# Substitutions in a nanobody against a Chloroflexota NIPSNAP protein

The nanobody covered a surface where helices meet strands on a NIPSNAP domain-containing protein from Chloroflexota. Hydrophobic side chains there lay beside several glutamates and an arginine. All structures and binding effects below came from computational prediction, and none was measured.

Target sequence, possibly one domain of the protein: MAIVERRIFYGKVGKRHLLIAQMRELDGLFQQFRIPFKTRLMSDFNSGSTDRIIFETEYDNPGDLEAAEAGGFSNPEAEQTFSQWSAKLNDLILYAEVNHWQNQD

Starting nanobody sequence: QVKLEESGGGLVQAGGSLRLSCAASGRTSSIFETGWFRQTPGKERELVAAIESRLFITHYADSVKGRFTISRDNAKSTVYLQMNSLKPEDTAVYYCAAHLYLDDESYWGPGTQVTVSS

Predicted starting complex, target first:
Amino acid sequence: MAIVERRIFYGKVGKRHLLIAQMRELDGLFQQFRIPFKTRLMSDFNSGSTDRIIFETEYDNPGDLEAAEAGGFSNPEAEQTFSQWSAKLNDLILYAEVNHWQNQD
Amino acid sequence: QVKLEESGGGLVQAGGSLRLSCAASGRTSSIFETGWFRQTPGKERELVAAIESRLFITHYADSVKGRFTISRDNAKSTVYLQMNSLKPEDTAVYYCAAHLYLDDESYWGPGTQVTVSS
């Protein structure tokens, strides 16, 4: 059964489009390191908290996690690259939430 | 299963530094997040810092922000907590905890004592 990892980022005032660009960069890094997660990016629309965005990743089973760990995430360059990416995120958000959902379809 | 083992605790004077290590073994590829919690007698465990295994996204308690740094060495399956500018209020048992993909339960180490004397 597929697992969806939903991340909700609460952006700092005025940083929304930078935060969106930051998440598009993350999707590009998954491709660069051949990490086969399905991704989805959504921005808050008219809900009173306009600086929120949602970034979701989806994987089908534990084998997909093991393949990603043995491949793209185990690359020494990946550690440096994702660490640098996450450091930039700190300047854009107030905080983040992460939830894991099991798809029941 | 995942097993966690803390090290680096001890006694230090106020203003000093310590580095805690949390080594993970077993099915470490399933860990999505590793964190440090602390507990003083009579109080609930509180989150100190956490780091994601793959994206390195970090979280800190307000009380330690700017003084503590969490980091991860994926090759060693080890998470570090660098504790600088230590205060007597930081005295606690520090626990390493991991949350895995596809597992609702958290995995905990046995804890390591940190004592900050004035």

Numbering ran sequentially along each chain rather than by an antibody scheme. Every substitution was in the binder, and each step started from the best design so far and was compared with it.

## Step 1: Leu55→Phe

Leu55, in CDR2, rested against target Leu26, Phe30 and Phe82. The takeaway for Leu55→Phe was that predicted binding deteriorated sharply. No reliable binding pose emerged, and the substitution was dropped. Both residues are hydrophobic, so the likely problem was shape: a rigid ring may not fit where a branched chain did.

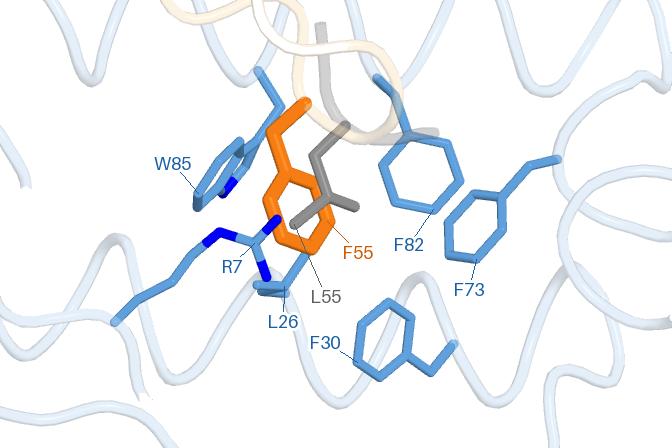
Leu55→Phe near target Leu26, Phe30 and Phe82, with the old side chain gray, the new one orange and target residues blue. Here and below, any dashes link polar atoms that lie close in one sampled model; only those that persist from model to model count as bonds in the text.

## Step 2: Ser29→Arg/Phe32→Asn/Arg54→Ser/His59→Leu

In CDR1, Ser29 touched target Glu69, and Phe32 lay on target Val98 and His100. In CDR2, Arg54 formed a salt bridge with target Glu69 and leaned on Phe73, while His59 met target Ala96. This form of the binder was predicted to grip the target far less tightly. It could not be placed with confidence and was discarded. Small polar residues at 32 and 54 may have sacrificed packing, although no single change could be blamed.

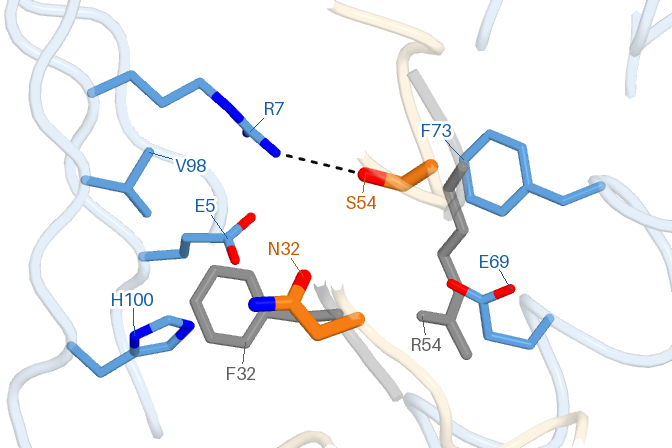
Arg54→Ser and Phe32→Asn near target Glu69, Phe73, Val98 and His100.

## Step 3: Tyr101→Arg

Tyr101, in CDR3, lay against target Leu65. Carrying Tyr101→Arg, the binder was improved in predicted binding and became the best design so far. Arginine kept the Leu65 contact and added salt bridges to target Glu5 and Glu69, which probably outweighed its closeness to the positive target Arg7. Binder Leu102 exchanged target Ile3 for Leu65, and binder Ser29 largely withdrew from target Glu69.

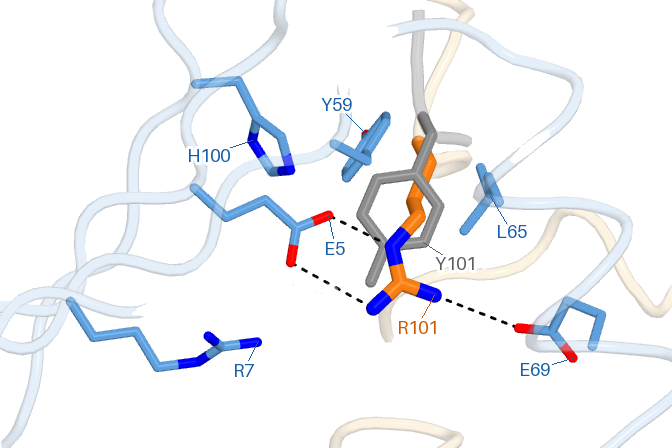
Tyr101→Arg among target Glu5, Arg7, Leu65 and Glu69.

## Step 4: Phe32→Trp/Glu52→Asn/Arg54→Ile/Ile57→Phe

Phe32 now touched target Glu5, Arg7, Val98 and His100. Glu52 paired with target Arg7, Arg54 with target Glu69 beside Phe73, and Ile57 nestled against target Phe9, Trp85 and Leu89. With these substitutions, predicted binding went down steeply. The complex was uncertain and the set was rejected. Removing two salt bridges while enlarging two packed side chains offered several possible causes.

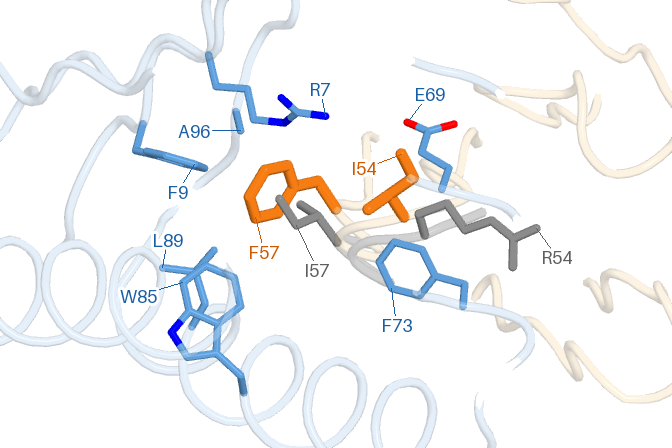
Ile57→Phe and Arg54→Ile near target Phe9, Glu69, Phe73, Trp85 and Leu89.

## Step 5: Ser29→Ala/Phe56→Arg/Arg101→Pro/Leu102→Ile

Ser29 only grazed target Glu69. Phe56 lay along target Glu79, Phe82 and Ser83, with a backbone hydrogen bond to Ser86. Arg101 bridged target Glu5 and Glu69, and Leu102 touched target Pro62 and Leu65. With all four replaced, the binder's modelled hold was essentially unchanged, and none was carried forward.

Pro101 lost the salt bridges and met target His100, while Ile102 kept only target Pro62. However, Arg56 paired with target Glu79 and retained the backbone bond, Ala29 touched target Glu66 and Glu69, and binder Arg54 reached target Glu5. Gains and losses may have cancelled.

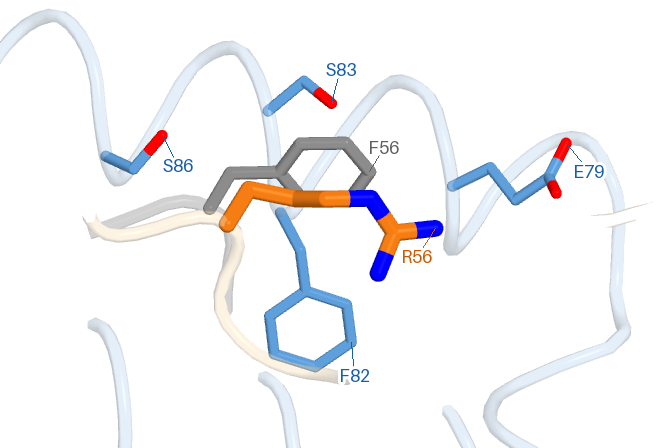
Phe56→Arg beside target Glu79, Phe82, Ser83 and Ser86.

## Step 6: Arg54→His

Arg54 combined a salt bridge to target Glu69 with packing against target Phe73. The takeaway for Arg54→His was that predicted binding held steady. Histidine hydrogen-bonded to Glu69 and lay against both residues, suggesting that a full positive charge was dispensable here. Arginine stayed in place.

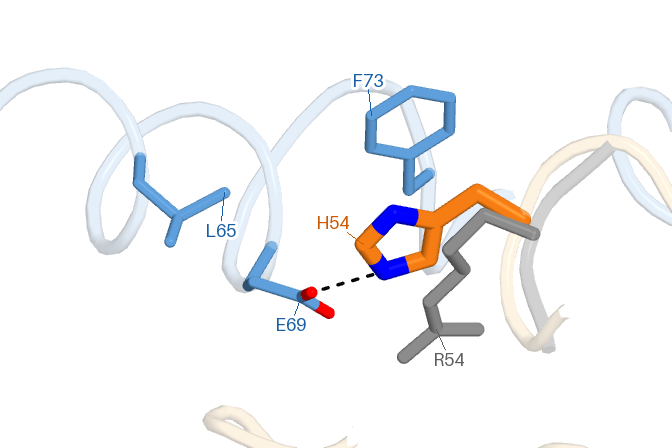
Arg54→His beside target Leu65, Glu69 and Phe73.

## Step 7: Glu52→Asp/Leu55→Gly/Phe56→Tyr/Arg101→Asp

Glu52 paired with target Arg7, and Leu55 sat among target Leu26, Phe30, Phe73 and Phe82. Phe56 covered target Glu79, Phe82 and Ser83, and Arg101 bridged target Glu5 and Glu69. This form was expected to grip the target much less tightly. It had no dependable pose and was set aside. Glycine presumably left a hydrophobic space empty, and aspartate at 101 would have faced like charges, but neither change was tested alone.

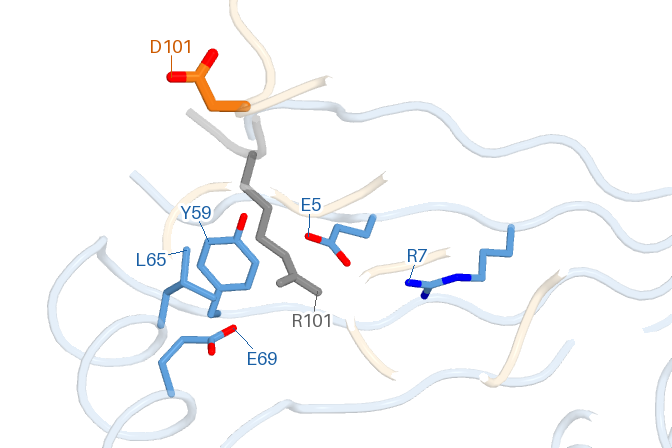
Arg101→Asp, with the variant laid onto the earlier design's pose, near target Glu5, Arg7 and Glu69.

## Step 8: Glu52→Leu/Leu55→Met/Ile57→Leu/Arg101→Lys

Glu52 and Arg101 supplied salt bridges, to target Arg7 and to target Glu5 and Glu69 respectively. Leu55 and Ile57 occupied the hydrophobic patches around target Phe30 and Trp85. Carrying these substitutions, the binder was severely impaired in predicted binding. No convincing complex formed, so none was kept. Three changes were conservative, which made the lost charge at 52 a suspect, although altered shape at 55 or 57 could also have mattered.

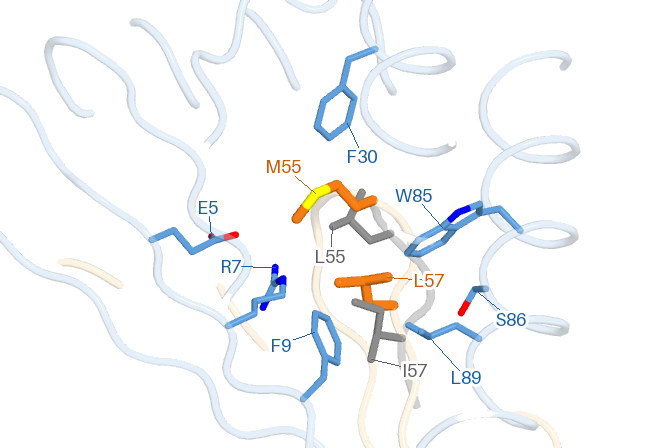
Leu55→Met and Ile57→Leu near target Phe9, Phe30, Trp85 and Leu89.

## Step 9: Arg54→Ile/Ile57→Val/Arg101→Asn/Leu102→Tyr

Arg54 and Arg101 both paired with target Glu69, Ile57 met target Phe9, Trp85 and Leu89, and Leu102 lay on target Pro62 and Leu65. Predicted binding fell a long way with this set. The pose was unresolved and the variant was abandoned. Losing both arginines may have left the target's glutamates without partners, while valine would have filled less space at 57.

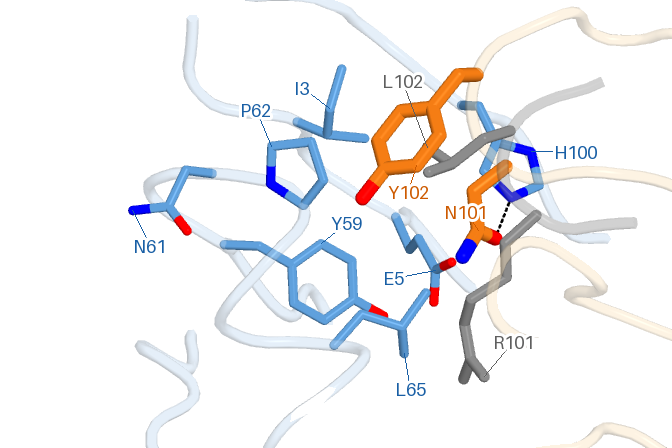
Arg101→Asn and Leu102→Tyr near target Glu5, Pro62 and Leu65.

## Step 10: Phe32→Ile/Ile57→Met/Thr58→Lys/Leu102→Tyr

Thr58 hydrogen-bonded to target Asn90. Phe32 lay over target Val98 and His100, Ile57 beside target Trp85, and Leu102 on target Pro62 and Leu65. With these four changes, the modelled hold on the target loosened greatly. The binder's position was uncertain, and the set was dropped. Reshaping three hydrophobic contacts at once may have spoiled the fit.

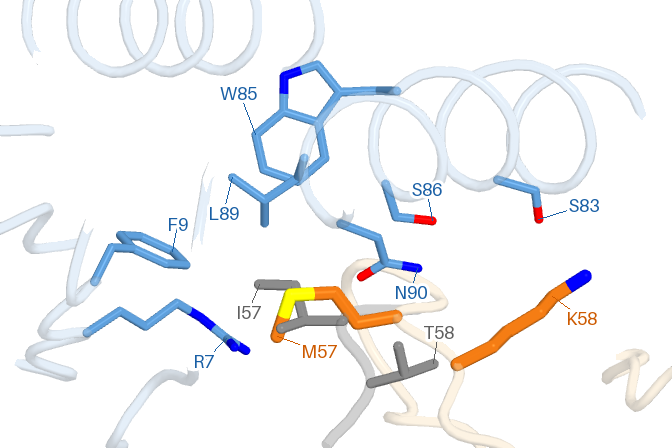
Ile57→Met and Thr58→Lys near target Phe9, Trp85, Leu89 and Asn90.

## Step 11: His59→Asn

His59 rested on Ala96, in a strand of the target. The takeaway for His59→Asn was that predicted binding improved, and this became the best design so far. Asparagine formed a hydrogen bond to the backbone of Ala96. Its short amide probably suited the exposed strand better than the histidine ring had.

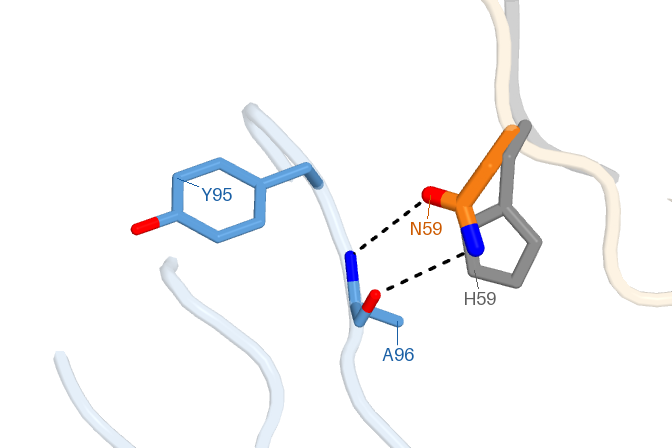
His59→Asn beside target Tyr95 and Ala96.

## Step 12: Leu102→Arg

Leu102 touched target Leu65 at this stage. The Leu102→Arg form was predicted to grip the target about as tightly and was not adopted. Arginine made no persistent target contact, which suggested that the leucine's packing had contributed little.

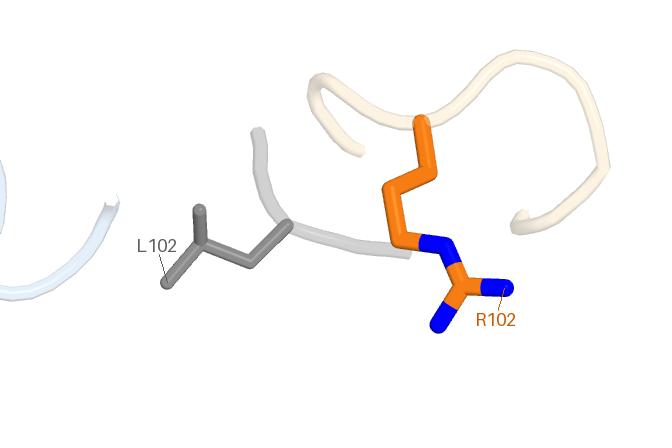
Leu102→Arg, with the old binder laid onto the new pose and no target residue close enough to be drawn.

## Step 13: Ser29→Lys/Arg54→His/His99→Asp/Leu102→Arg

Ser29 brushed target Glu69, and His99, in CDR3, had no lasting target contact. Arg54 now paired with target Glu69 and Glu79 while leaning on Phe73, and Leu102 touched target Leu65. Carrying these substitutions, the binder was improved in predicted binding and became the best design so far.

This time Arg102 lay on target Leu65 and formed salt bridges with target Glu66 and Glu69. His54 kept only target Phe73, Lys29 skimmed target Glu69 and Ser74, and Asp99 made no steady contact. Binder Leu55 gained target Arg7, and binder Arg101 gained target Tyr59. The new salt bridges plausibly helped, but Arg54→His and Leu102→Arg had each been neutral alone, so the gain could be assigned only to the combination.

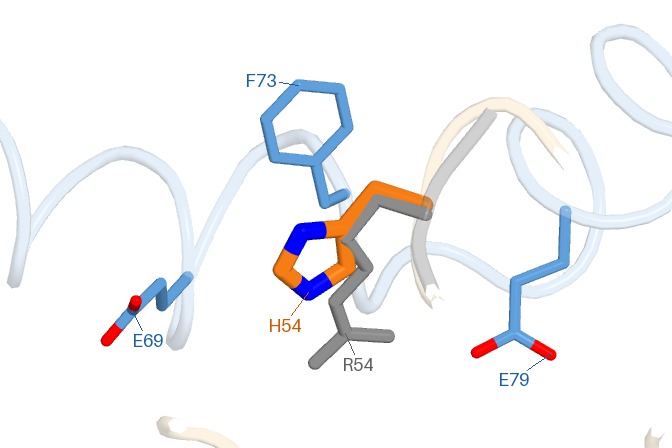
Arg54→His near target Glu69, Phe73 and Glu79.

## Step 14: Phe32→Trp/Glu52→Asp/Phe56→Tyr/Asn59→Val

Phe32 lay on target Glu5, Val98 and His100, and Glu52 paired with target Arg7. Phe56 covered target Glu79, Phe82 and Ser83, and Asn59 bonded to the target's Ala96 backbone. With this set, predicted binding dropped sharply. No trustworthy pose was found, and the changes were discarded. Valine's side chain cannot hydrogen-bond, aspartate may have fallen short of Arg7, and the larger rings may have crowded their sites.

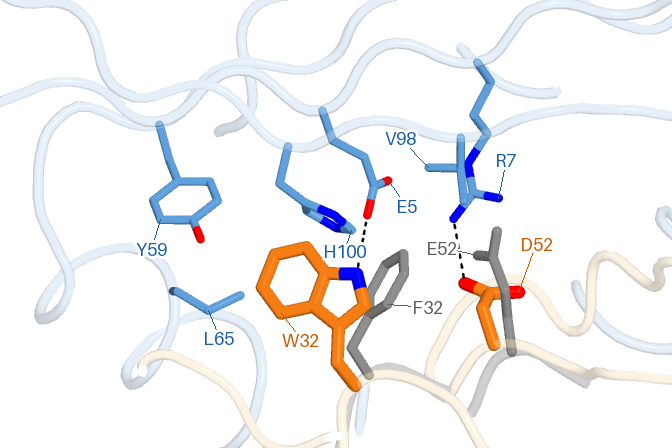
Phe32→Trp and Glu52→Asp near target Glu5, Arg7, Val98 and His100.

## Step 15: Thr58→Val

Thr58 by now made only slight contact with target Asn90. With Thr58→Val, the modelled hold was about the same, and threonine was retained. The similarly sized valine just grazed target Ser86 and Asn90, implying that the hydroxyl mattered little in this design.

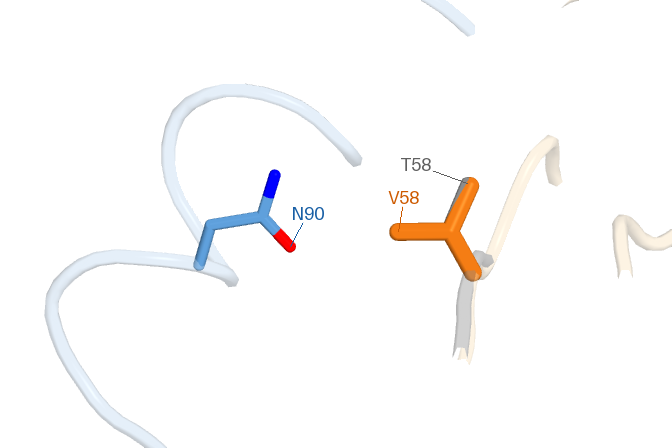
Thr58→Val beside target Asn90.

## Step 16: Arg27→Gly

Arg27, in CDR1, had paired with target Glu66 in the starting design but no longer made a stable contact. The takeaway for Arg27→Gly was that predicted binding held steady. Glycine also stayed clear of the target, so probably little was there to lose. It was not carried forward.

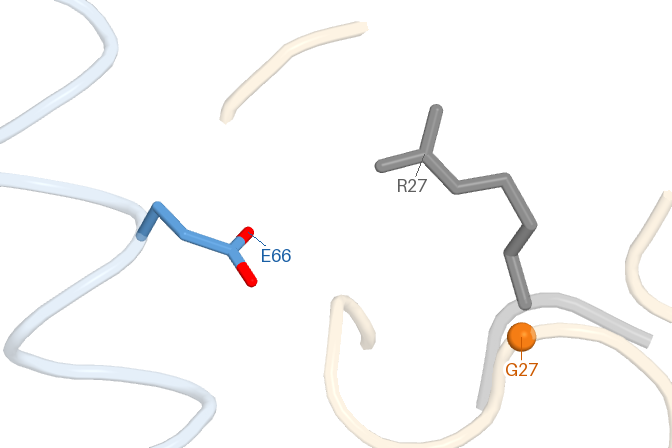
Arg27→Gly near target Glu66.

## Step 17: Arg27→Asn

Arg27 again began without a steady target partner. The Arg27→Asn form was expected to grip the target about as tightly and was not kept. Asparagine found no partner either, consistent with a position outside the working interface.

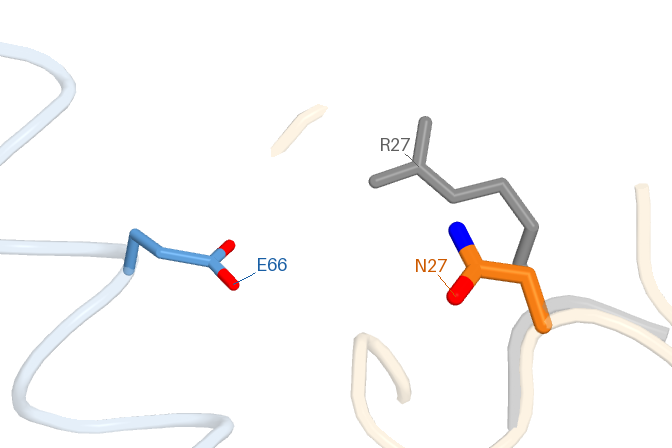
Arg27→Asn near target Glu66.

## The resulting design

The best design overall came from step 13 and carried Ser29→Lys/Arg54→His/His59→Asn/His99→Asp/Tyr101→Arg/Leu102→Arg. It was predicted to bind far better than the starting nanobody, through a confidently modelled interface that also included a hydrogen bond from framework Asn74 to target Glu79.

Final sequence: QVKLEESGGGLVQAGGSLRLSCAASGRTKSIFETGWFRQTPGKERELVAAIESHLFITNYADSVKGRFTISRDNAKSTVYLQMNSLKPEDTAVYYCAADLRRDDESYWGPGTQVTVSS

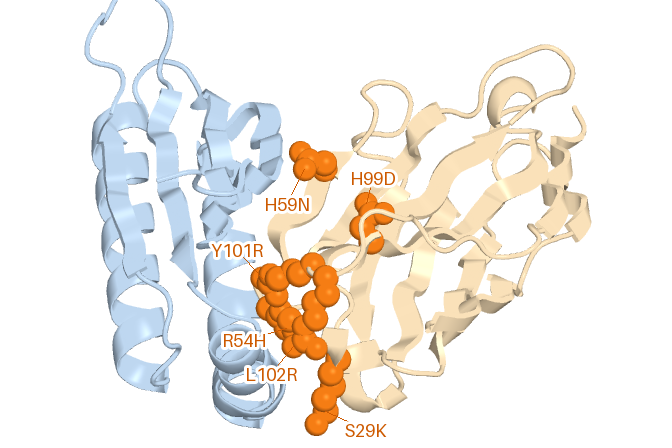
The whole final complex, with the target pale blue, the binder pale orange and side chains that differ from the start as orange spheres.

## What the predictions favored at this target

The predictions favored a closely fitted hydrophobic core in CDR2. Binder Leu55 sat among target Leu26, Phe30, Phe73 and Phe82, and binder Ile57 against target Phe9, Trp85 and Leu89. Binder Phe56 lay along the helix bearing target Phe82, although arginine there was tolerated in one combination. Binder Phe32 covered target Val98 and His100.

Around this core, they favored matched polar partners: glutamate at binder position 52 for target Arg7, asparagine at 59 for the target's Ala96 backbone, and arginine at 101 for target Glu5 and Glu69. Arginine at 102 reached target Glu66 and Glu69 only with accompanying changes. Position 54 accepted arginine or histidine against target Phe73, while 27 and 58 tolerated the replacements tried.

The clearest thing to avoid was phenylalanine at 55. Every variant that altered binder Phe32, Glu52 or Ile57 also had much weaker predicted binding, but each carried other substitutions, so the case for preserving those residues was less direct.